Design review of a nanobody against an archaeal FeoA-like protein

An isoleucine, with its branched, water-avoiding side chain, sits in a short helix near the N-terminus of the target, an archaeal ferrous iron transporter FeoA-like domain-containing protein. The binder is a 122-residue nanobody with three variable loops, CDR1 to CDR3. All structures and effects on binding here are computed, not measured, and reflect how a structure prediction model judges the interface.

Target sequence: MMPLTIVTEGGECKVRSVRKTKTAPRLREMGFVDTAPLKVLSCNSAGVIVDLNGVRLALCRELASQIMVSC

Starting nanobody: QVQLQESGGGLVQAGGSLRLSCAASGRTFSIEVIGWFRQAPGKEREFVAAVFMGDGETYNADSVKGRFTISRDNAKNTVSLQMNSLKPEDTAVYYCAAALRGYSGSKPFAYWGQGTQVTVSS

Residues are numbered sequentially along each chain, not by an antibody scheme. Each step changes the nanobody and compares it with the reference, the best design up to that point. The first reference is the starting design, which the model cannot place on the target with confidence.

Step 1. E32S shortens an acidic side chain in CDR1, and L100R puts a positive charge in place of a CDR3 leucine. Neither old residue has a reliable target partner. The binding outlook for the pair is likely negative. The variant's placement is also uncertain, so contacts offer no explanation, and both changes are dropped.

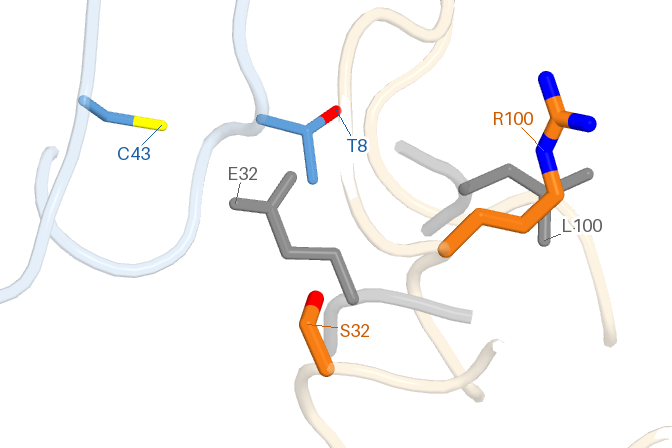
E32S and L100R with target Thr8 and Cys43, showing old side chains in gray, new ones in orange and target residues in blue. Throughout, dashed lines are the polar contacts of just the one model drawn; the text follows the consensus of the predictions, so the two can differ.

Step 2. E32G removes the side chain of the same CDR1 glutamate, which has no defined contacts in the reference. The predicted outcome is a loss of binding. Again no trustworthy complex emerges. Glycine may loosen the loop, but there is no structural evidence for a cause. Glu32 stays.

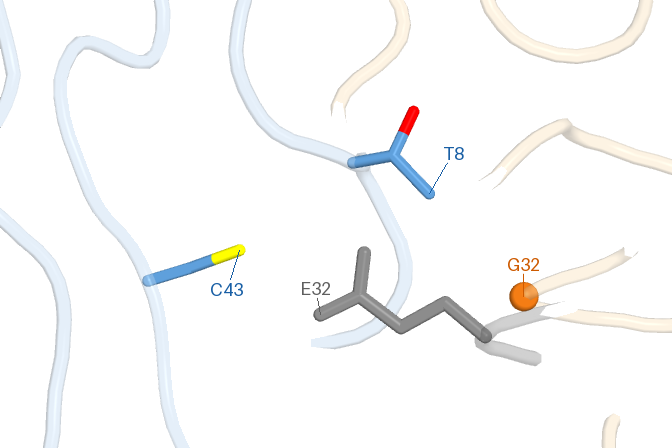
E32G with target Thr8 and Cys43.

Step 3. F52L trades a CDR2 aromatic ring for a smaller hydrophobic group, and S106G removes a CDR3 side chain. No contacts can be assigned to either old residue. Placed in the reference, the pair shifts predicted binding very favorably. The nanobody now has a definite position, with Leu52 resting against target Ile6 and Gly106 grazing target Glu12 and Cys71. Leucine may fit the isoleucine better than a rigid ring does, and glycine may let CDR3 approach more closely, though the two effects cannot be separated. This variant becomes the reference.

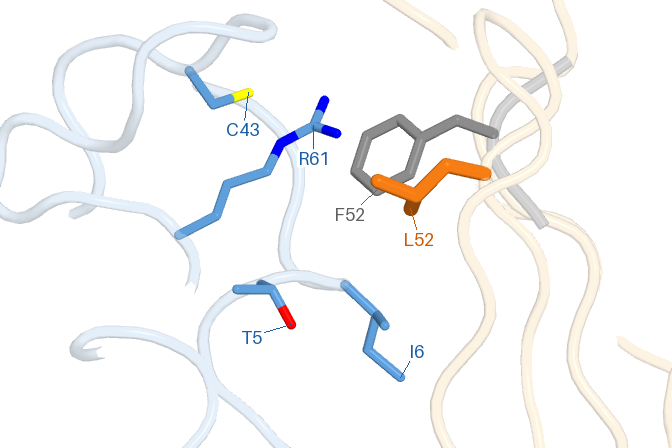
F52L with target Thr5, Ile6, Cys43 and Arg61.

Step 4. L52D puts an acid in place of the CDR2 leucine that lies against target Ile6. The predicted result is a large loss of affinity. The model can no longer settle on a complex. Aspartate is branched like leucine, but it probably pays heavily for shedding water beside a hydrocarbon that offers its charge no partner. Leu52 is kept.

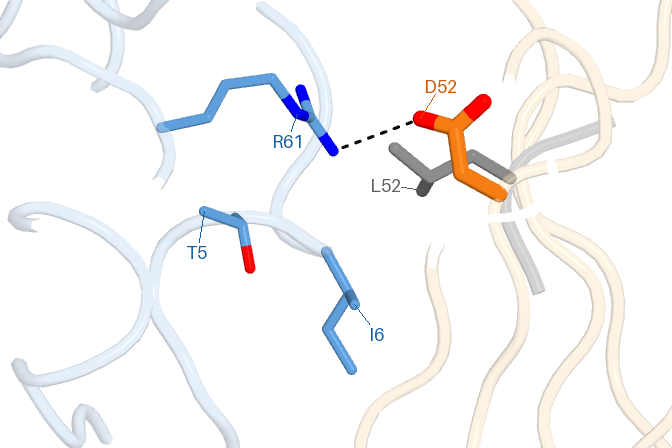
L52D with target Thr5, Ile6 and Arg61.

Step 5. V33E replaces a CDR1 valine, also in contact with target Ile6, with a longer, acidic residue. Benchmarked against the reference, the variant ranks far lower for predicted binding. Its position on the target becomes uncertain. As at position 52, the likely cause is a charge forced into a nonpolar contact, and Val33 is retained.

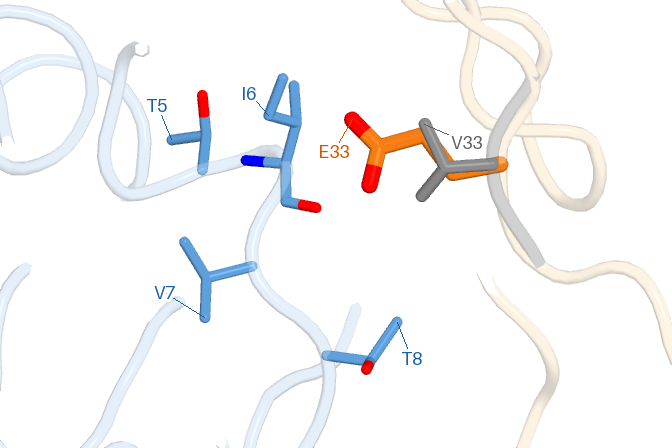
V33E with target Thr5, Ile6, Val7 and Thr8, the variant laid onto the earlier design's pose.

Step 6. Y59P replaces a CDR2 tyrosine that lies across target Thr5, Ile6 and Ser65, while S104N enlarges a CDR3 serine that brushes target Gly10. The binding outlook is likely to be strongly negative. Pro59 only skims target Pro3 and Ile6, and the nanobody's Phe109 comes away from target Met2. Asn104 does gain a hydrogen bond to target Thr8. Losing the broad tyrosine surface plausibly outweighs that bond, and proline may also distort the backbone, but neither change is tested alone. Both are discarded.

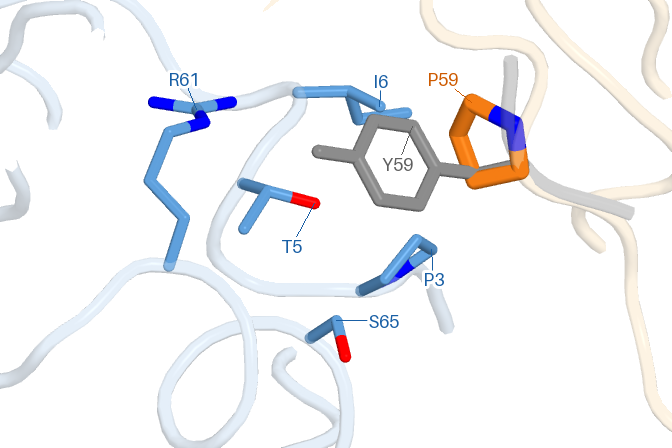
Y59P with target Pro3, Thr5, Ile6, Arg61 and Ser65.

Step 7. Y103S shrinks a CDR3 tyrosine that makes only glancing contact with target Thr8, Glu9 and Gly10. The computed outcome is a gain in binding. Ser103 hydrogen-bonds to the target's Thr8 side chain and to the backbone of Thr8 and Gly11, pairs its own backbone with that of Glu9, and rests on Gly10. Nearby, the nanobody's Leu100 gains a backbone hydrogen bond to target Thr8, and Gly106 pairs backbones with target Glu12. This glycine-rich stretch of target exposes its main chain, and a small hydroxyl residue probably lets CDR3 get close enough to use it. Y103S joins the reference.

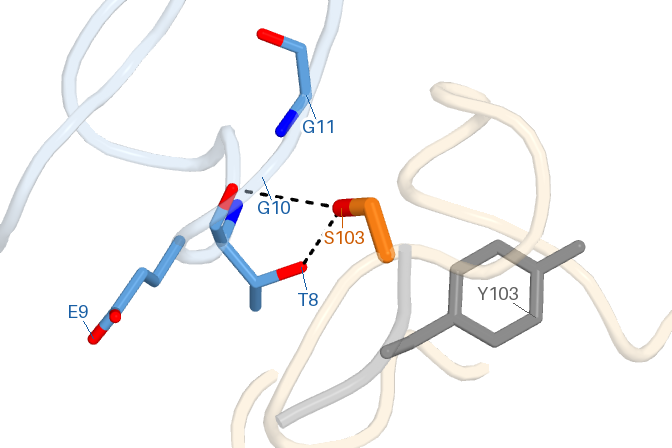
Y103S with target Thr8, Glu9, Gly10 and Gly11.

Step 8. V33K, Y59I and L100N alter one residue in each CDR. In the reference, Val33 touches target Ile6, Tyr59 covers target Thr5, Ile6 and Ser65, and Leu100 has its backbone bond to target Thr8. Together the changes shift predicted binding very unfavorably. Lys33 hydrogen-bonds to the Ile6 backbone, Ile59 keeps only Ile6, and Asn100 merely grazes Thr8. The nanobody's Ala50 and Leu52 leave Ile6, and its Asp55 loses a salt bridge to target Arg61. Framework Glu44 gains a salt bridge to target Arg16, and framework Arg45 and Phe47 pair backbones with target Met1. These new polar contacts apparently cannot make up for the disrupted packing around Ile6. No single change can be blamed, and none is kept.

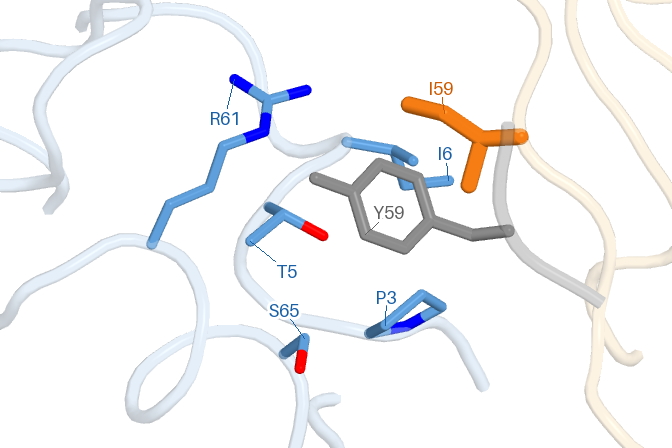
Y59I with target Pro3, Thr5, Ile6, Arg61 and Ser65.

Step 9. L52F restores the original ring where CDR2 meets target Ile6, and P108D replaces a CDR3 proline that sits against target Val7 and Cys71. The prediction is a large loss of affinity. No dependable binding position remains. The ring may crowd Ile6, which would agree with step 3, but aspartate also removes proline's rigidity and brings charge to a nonpolar contact. Either could be responsible, and the reference stands.

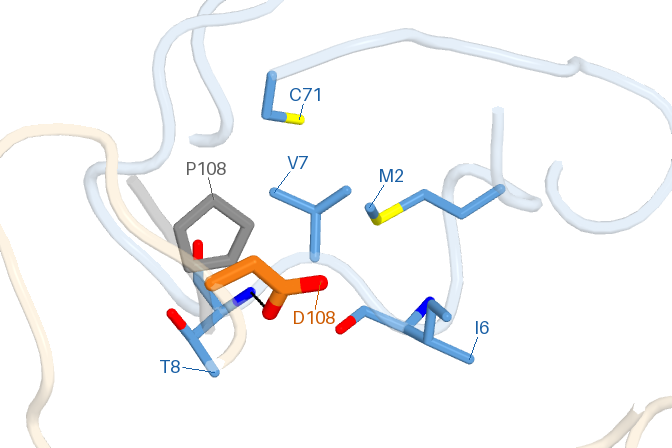
P108D with target Met2, Ile6, Val7, Thr8 and Cys71.

Step 10. F109K substitutes lysine for the CDR3 phenylalanine that contacts target Met2 and Ile6. Set against the reference, the variant ranks far lower for predicted binding. The model loses confidence in where the nanobody sits. An aromatic face suits methionine and isoleucine, and a flexible chain with a charged tip is probably a poor substitute. The change is rejected.

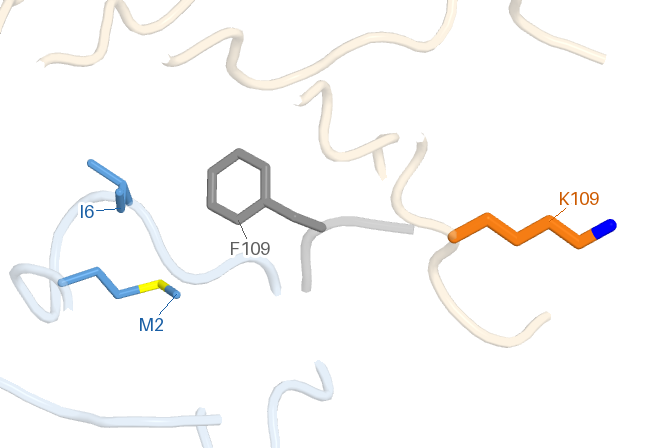
F109K with target Met2 and Ile6, the variant laid onto the earlier design's pose.

Step 11. F109E places a negative charge at the same position, again replacing the ring against target Met2 and Ile6. The binding outlook is likely to be sharply negative. This complex is unresolved too. Since both signs of charge fare badly, the probable issue is the loss of a large hydrophobic group rather than a particular repulsion. Phe109 remains.

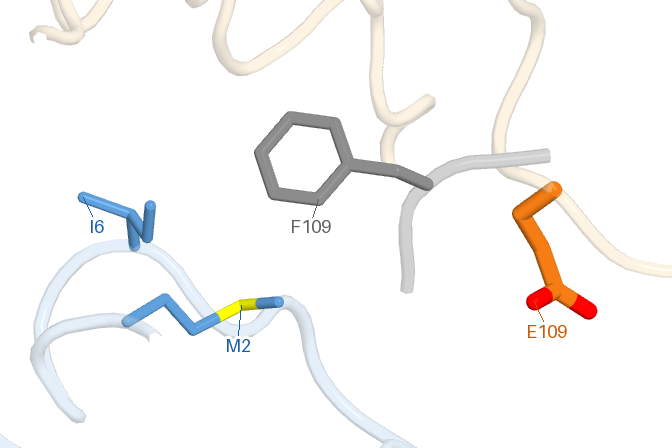
F109E with target Met2 and Ile6, the variant laid onto the earlier design's pose.

Step 12. E57D shortens a CDR2 acid that forms a salt bridge with target Arg61. In CDR3, A99S adds a hydroxyl to an alanine that just reaches target Thr8, and G102V adds a side chain to a glycine that brushes target Glu9. The predicted outcome is a gain in binding. Asp57 keeps the salt bridge, Ser99 sits more fully against Thr8, and Val102 lightly touches Thr8 and Glu9. Meanwhile Ser103 gives up its bond to target Gly11, and Pro108 leaves target Val7. A snugger fit around Thr8 or a less mobile salt bridge could explain the gain, but the contacts do not settle it. All three changes enter the reference.

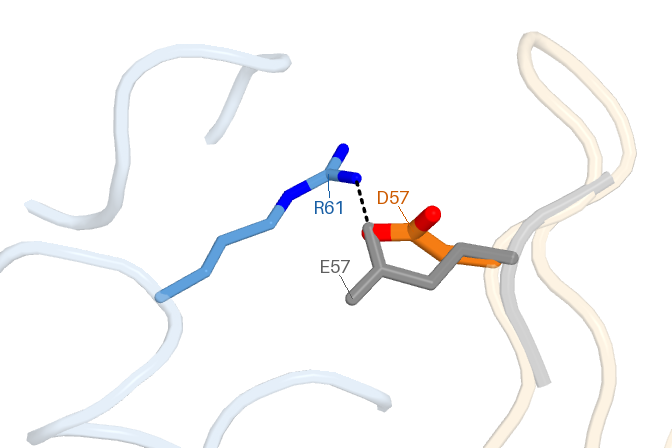
E57D with target Arg61.

Step 13. S103R puts a long, basic side chain in place of the CDR3 serine that hydrogen-bonds to target Thr8 and Glu9 and rests on Gly10. In the reference, this change shifts predicted binding unfavorably. Arg103 finds no lasting partner, even with acidic Glu9 and Glu12 on this stretch of target. The nanobody also loses the backbone bonds from Leu100 to Thr8, Gly106 to Glu12, and framework Asn60 to target Arg19. Like the earlier tyrosine, arginine is probably too bulky for the close approach that serine allows. Ser103 stays.

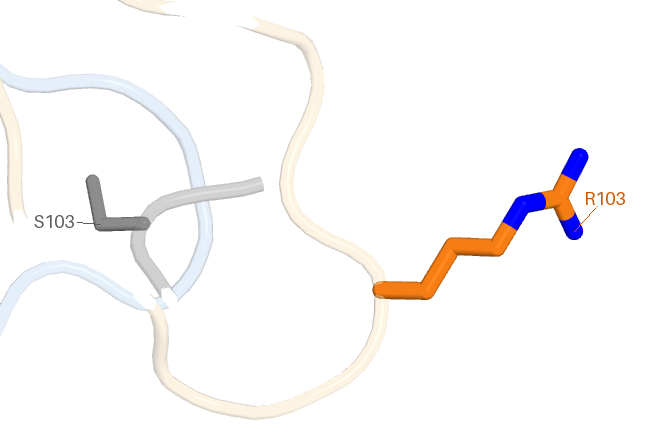
S103R, with the old binder laid onto the new pose and no target residue close enough to be drawn.

Step 14. R101L makes a hydrophobic residue of a CDR3 arginine that skims target Thr8 and Glu9. S103K replaces the serine bonded to those same residues. The expected result is a large loss of affinity. Neither new residue holds a stable contact, and the backbone bonds from Leu100 and Gly106 to the target disappear again. The resemblance to step 13 points toward position 103, although removing Arg101 from beside an acidic residue may add to the cost. Neither change is carried forward.

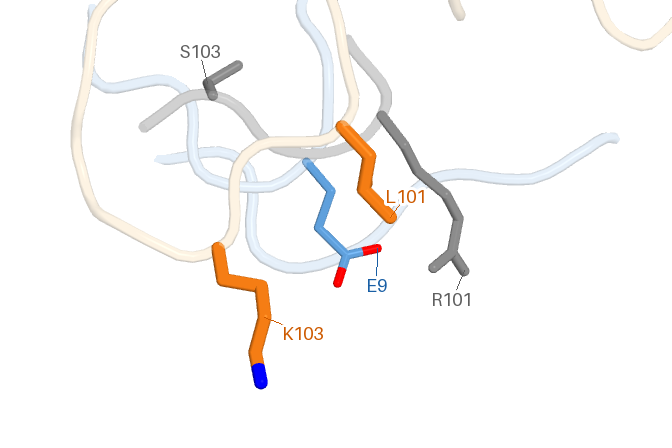
S103K and R101L with target Glu9, the old binder laid onto the new pose.

Step 15. L52K, S103K and G106L replace the CDR2 leucine on target Ile6, the CDR3 serine along target Thr8 to Gly10, and the CDR3 glycine paired with the target's Glu12 backbone. Compared with the reference, the variant ranks far lower for predicted binding. The nanobody shifts position: Lys52 only grazes target Thr5, Thr8 and Cys43, Lys103 has no consistent partner, and Leu106 lands on Thr8. The nanobody's Glu32 trades packing on Thr8 for a hydrogen bond, Tyr59 gains contact with target Arg61, and Arg101 bonds to the Glu9 backbone. However, Phe47 leaves target Met2 and Asp55 loses its bridge to Arg61. Disturbing the hydrophobic contact and the backbone pairing at once probably forces a poorer arrangement, and the reference is unchanged.

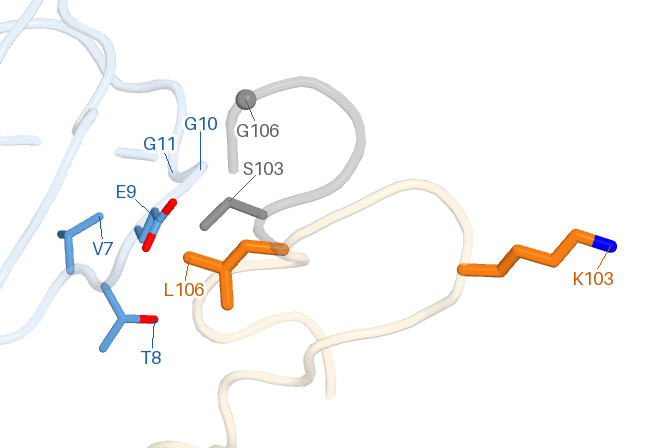
G106L and S103K with target Val7 through Gly11, the old binder laid onto the new pose.

Step 16. D55I and D57N remove the CDR2 charges that pair with target Arg61, while F109S replaces the CDR3 ring on target Met2 and Ile6 with a small polar group. The binding outlook is likely to be heavily negative. The model finds no reliable complex. Steps 10 and 11 suggest that losing Phe109 could be enough, so this step cannot show how much the salt bridges contribute. All three changes are dropped.

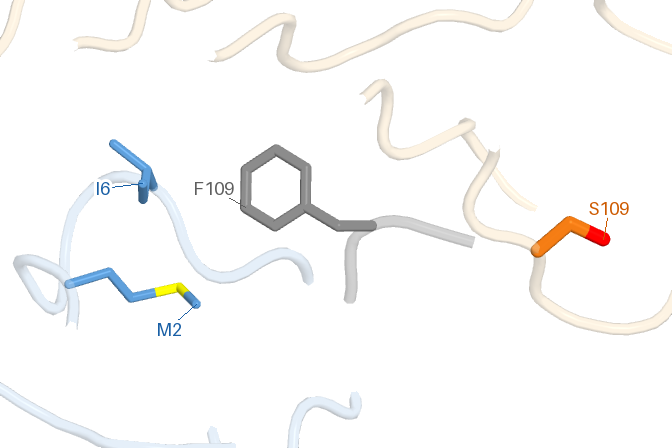
F109S with target Met2 and Ile6, the variant laid onto the earlier design's pose.

The best design overall is the reference from step 12, carrying F52L, E57D, A99S, G102V, Y103S and S106G. Its predicted binding is far better than that of the starting design, and its interface is modelled with confidence.

Final nanobody: QVQLQESGGGLVQAGGSLRLSCAASGRTFSIEVIGWFRQAPGKEREFVAAVLMGDGDTYNADSVKGRFTISRDNAKNTVSLQMNSLKPEDTAVYYCAASLRVSSGGKPFAYWGQGTQVTVSS

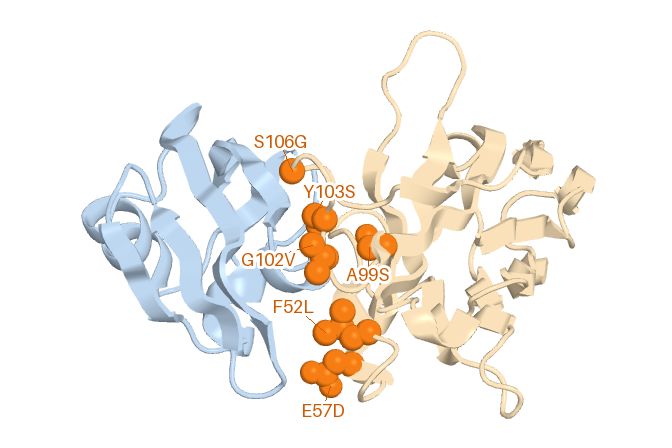
The whole final complex, with the target in pale blue, the binder in pale orange and side chains that differ from the start as orange spheres.

The predictions favor, above all, a hydrophobic cradle for target Ile6 and Met2. The nanobody's Phe47, Ala50, Leu52, Tyr59 and Phe109 surround Ile6, while Phe37, Phe47 and Phe109 meet Met2. Single changes support leucine at 52, a large hydrophobic ring at 109 and valine at 33, since each charged replacement tested alone there brings a large predicted loss. Keeping the broad Tyr59 ring, and Pro108 against target Cys71, is also favored, though that evidence comes from combined changes.

Along target Thr8 to Glu12, the predictions favor small residues that let CDR3 reach the backbone. Ser103 has the clearest support, with backbone bonds from Leu100 and Gly106 alongside it and Glu32 and Ser99 resting against Thr8. Elsewhere, the nanobody's Asp55 and Asp57 pair with target Arg61, and its Asn60 and Asp62 engage target Arg19. These polar contacts are reasonable to preserve, but their individual worth is untested. The models argue against charge in the cradle, bulky side chains at 103, and giving up the packing around Ile6 for new polar contacts elsewhere.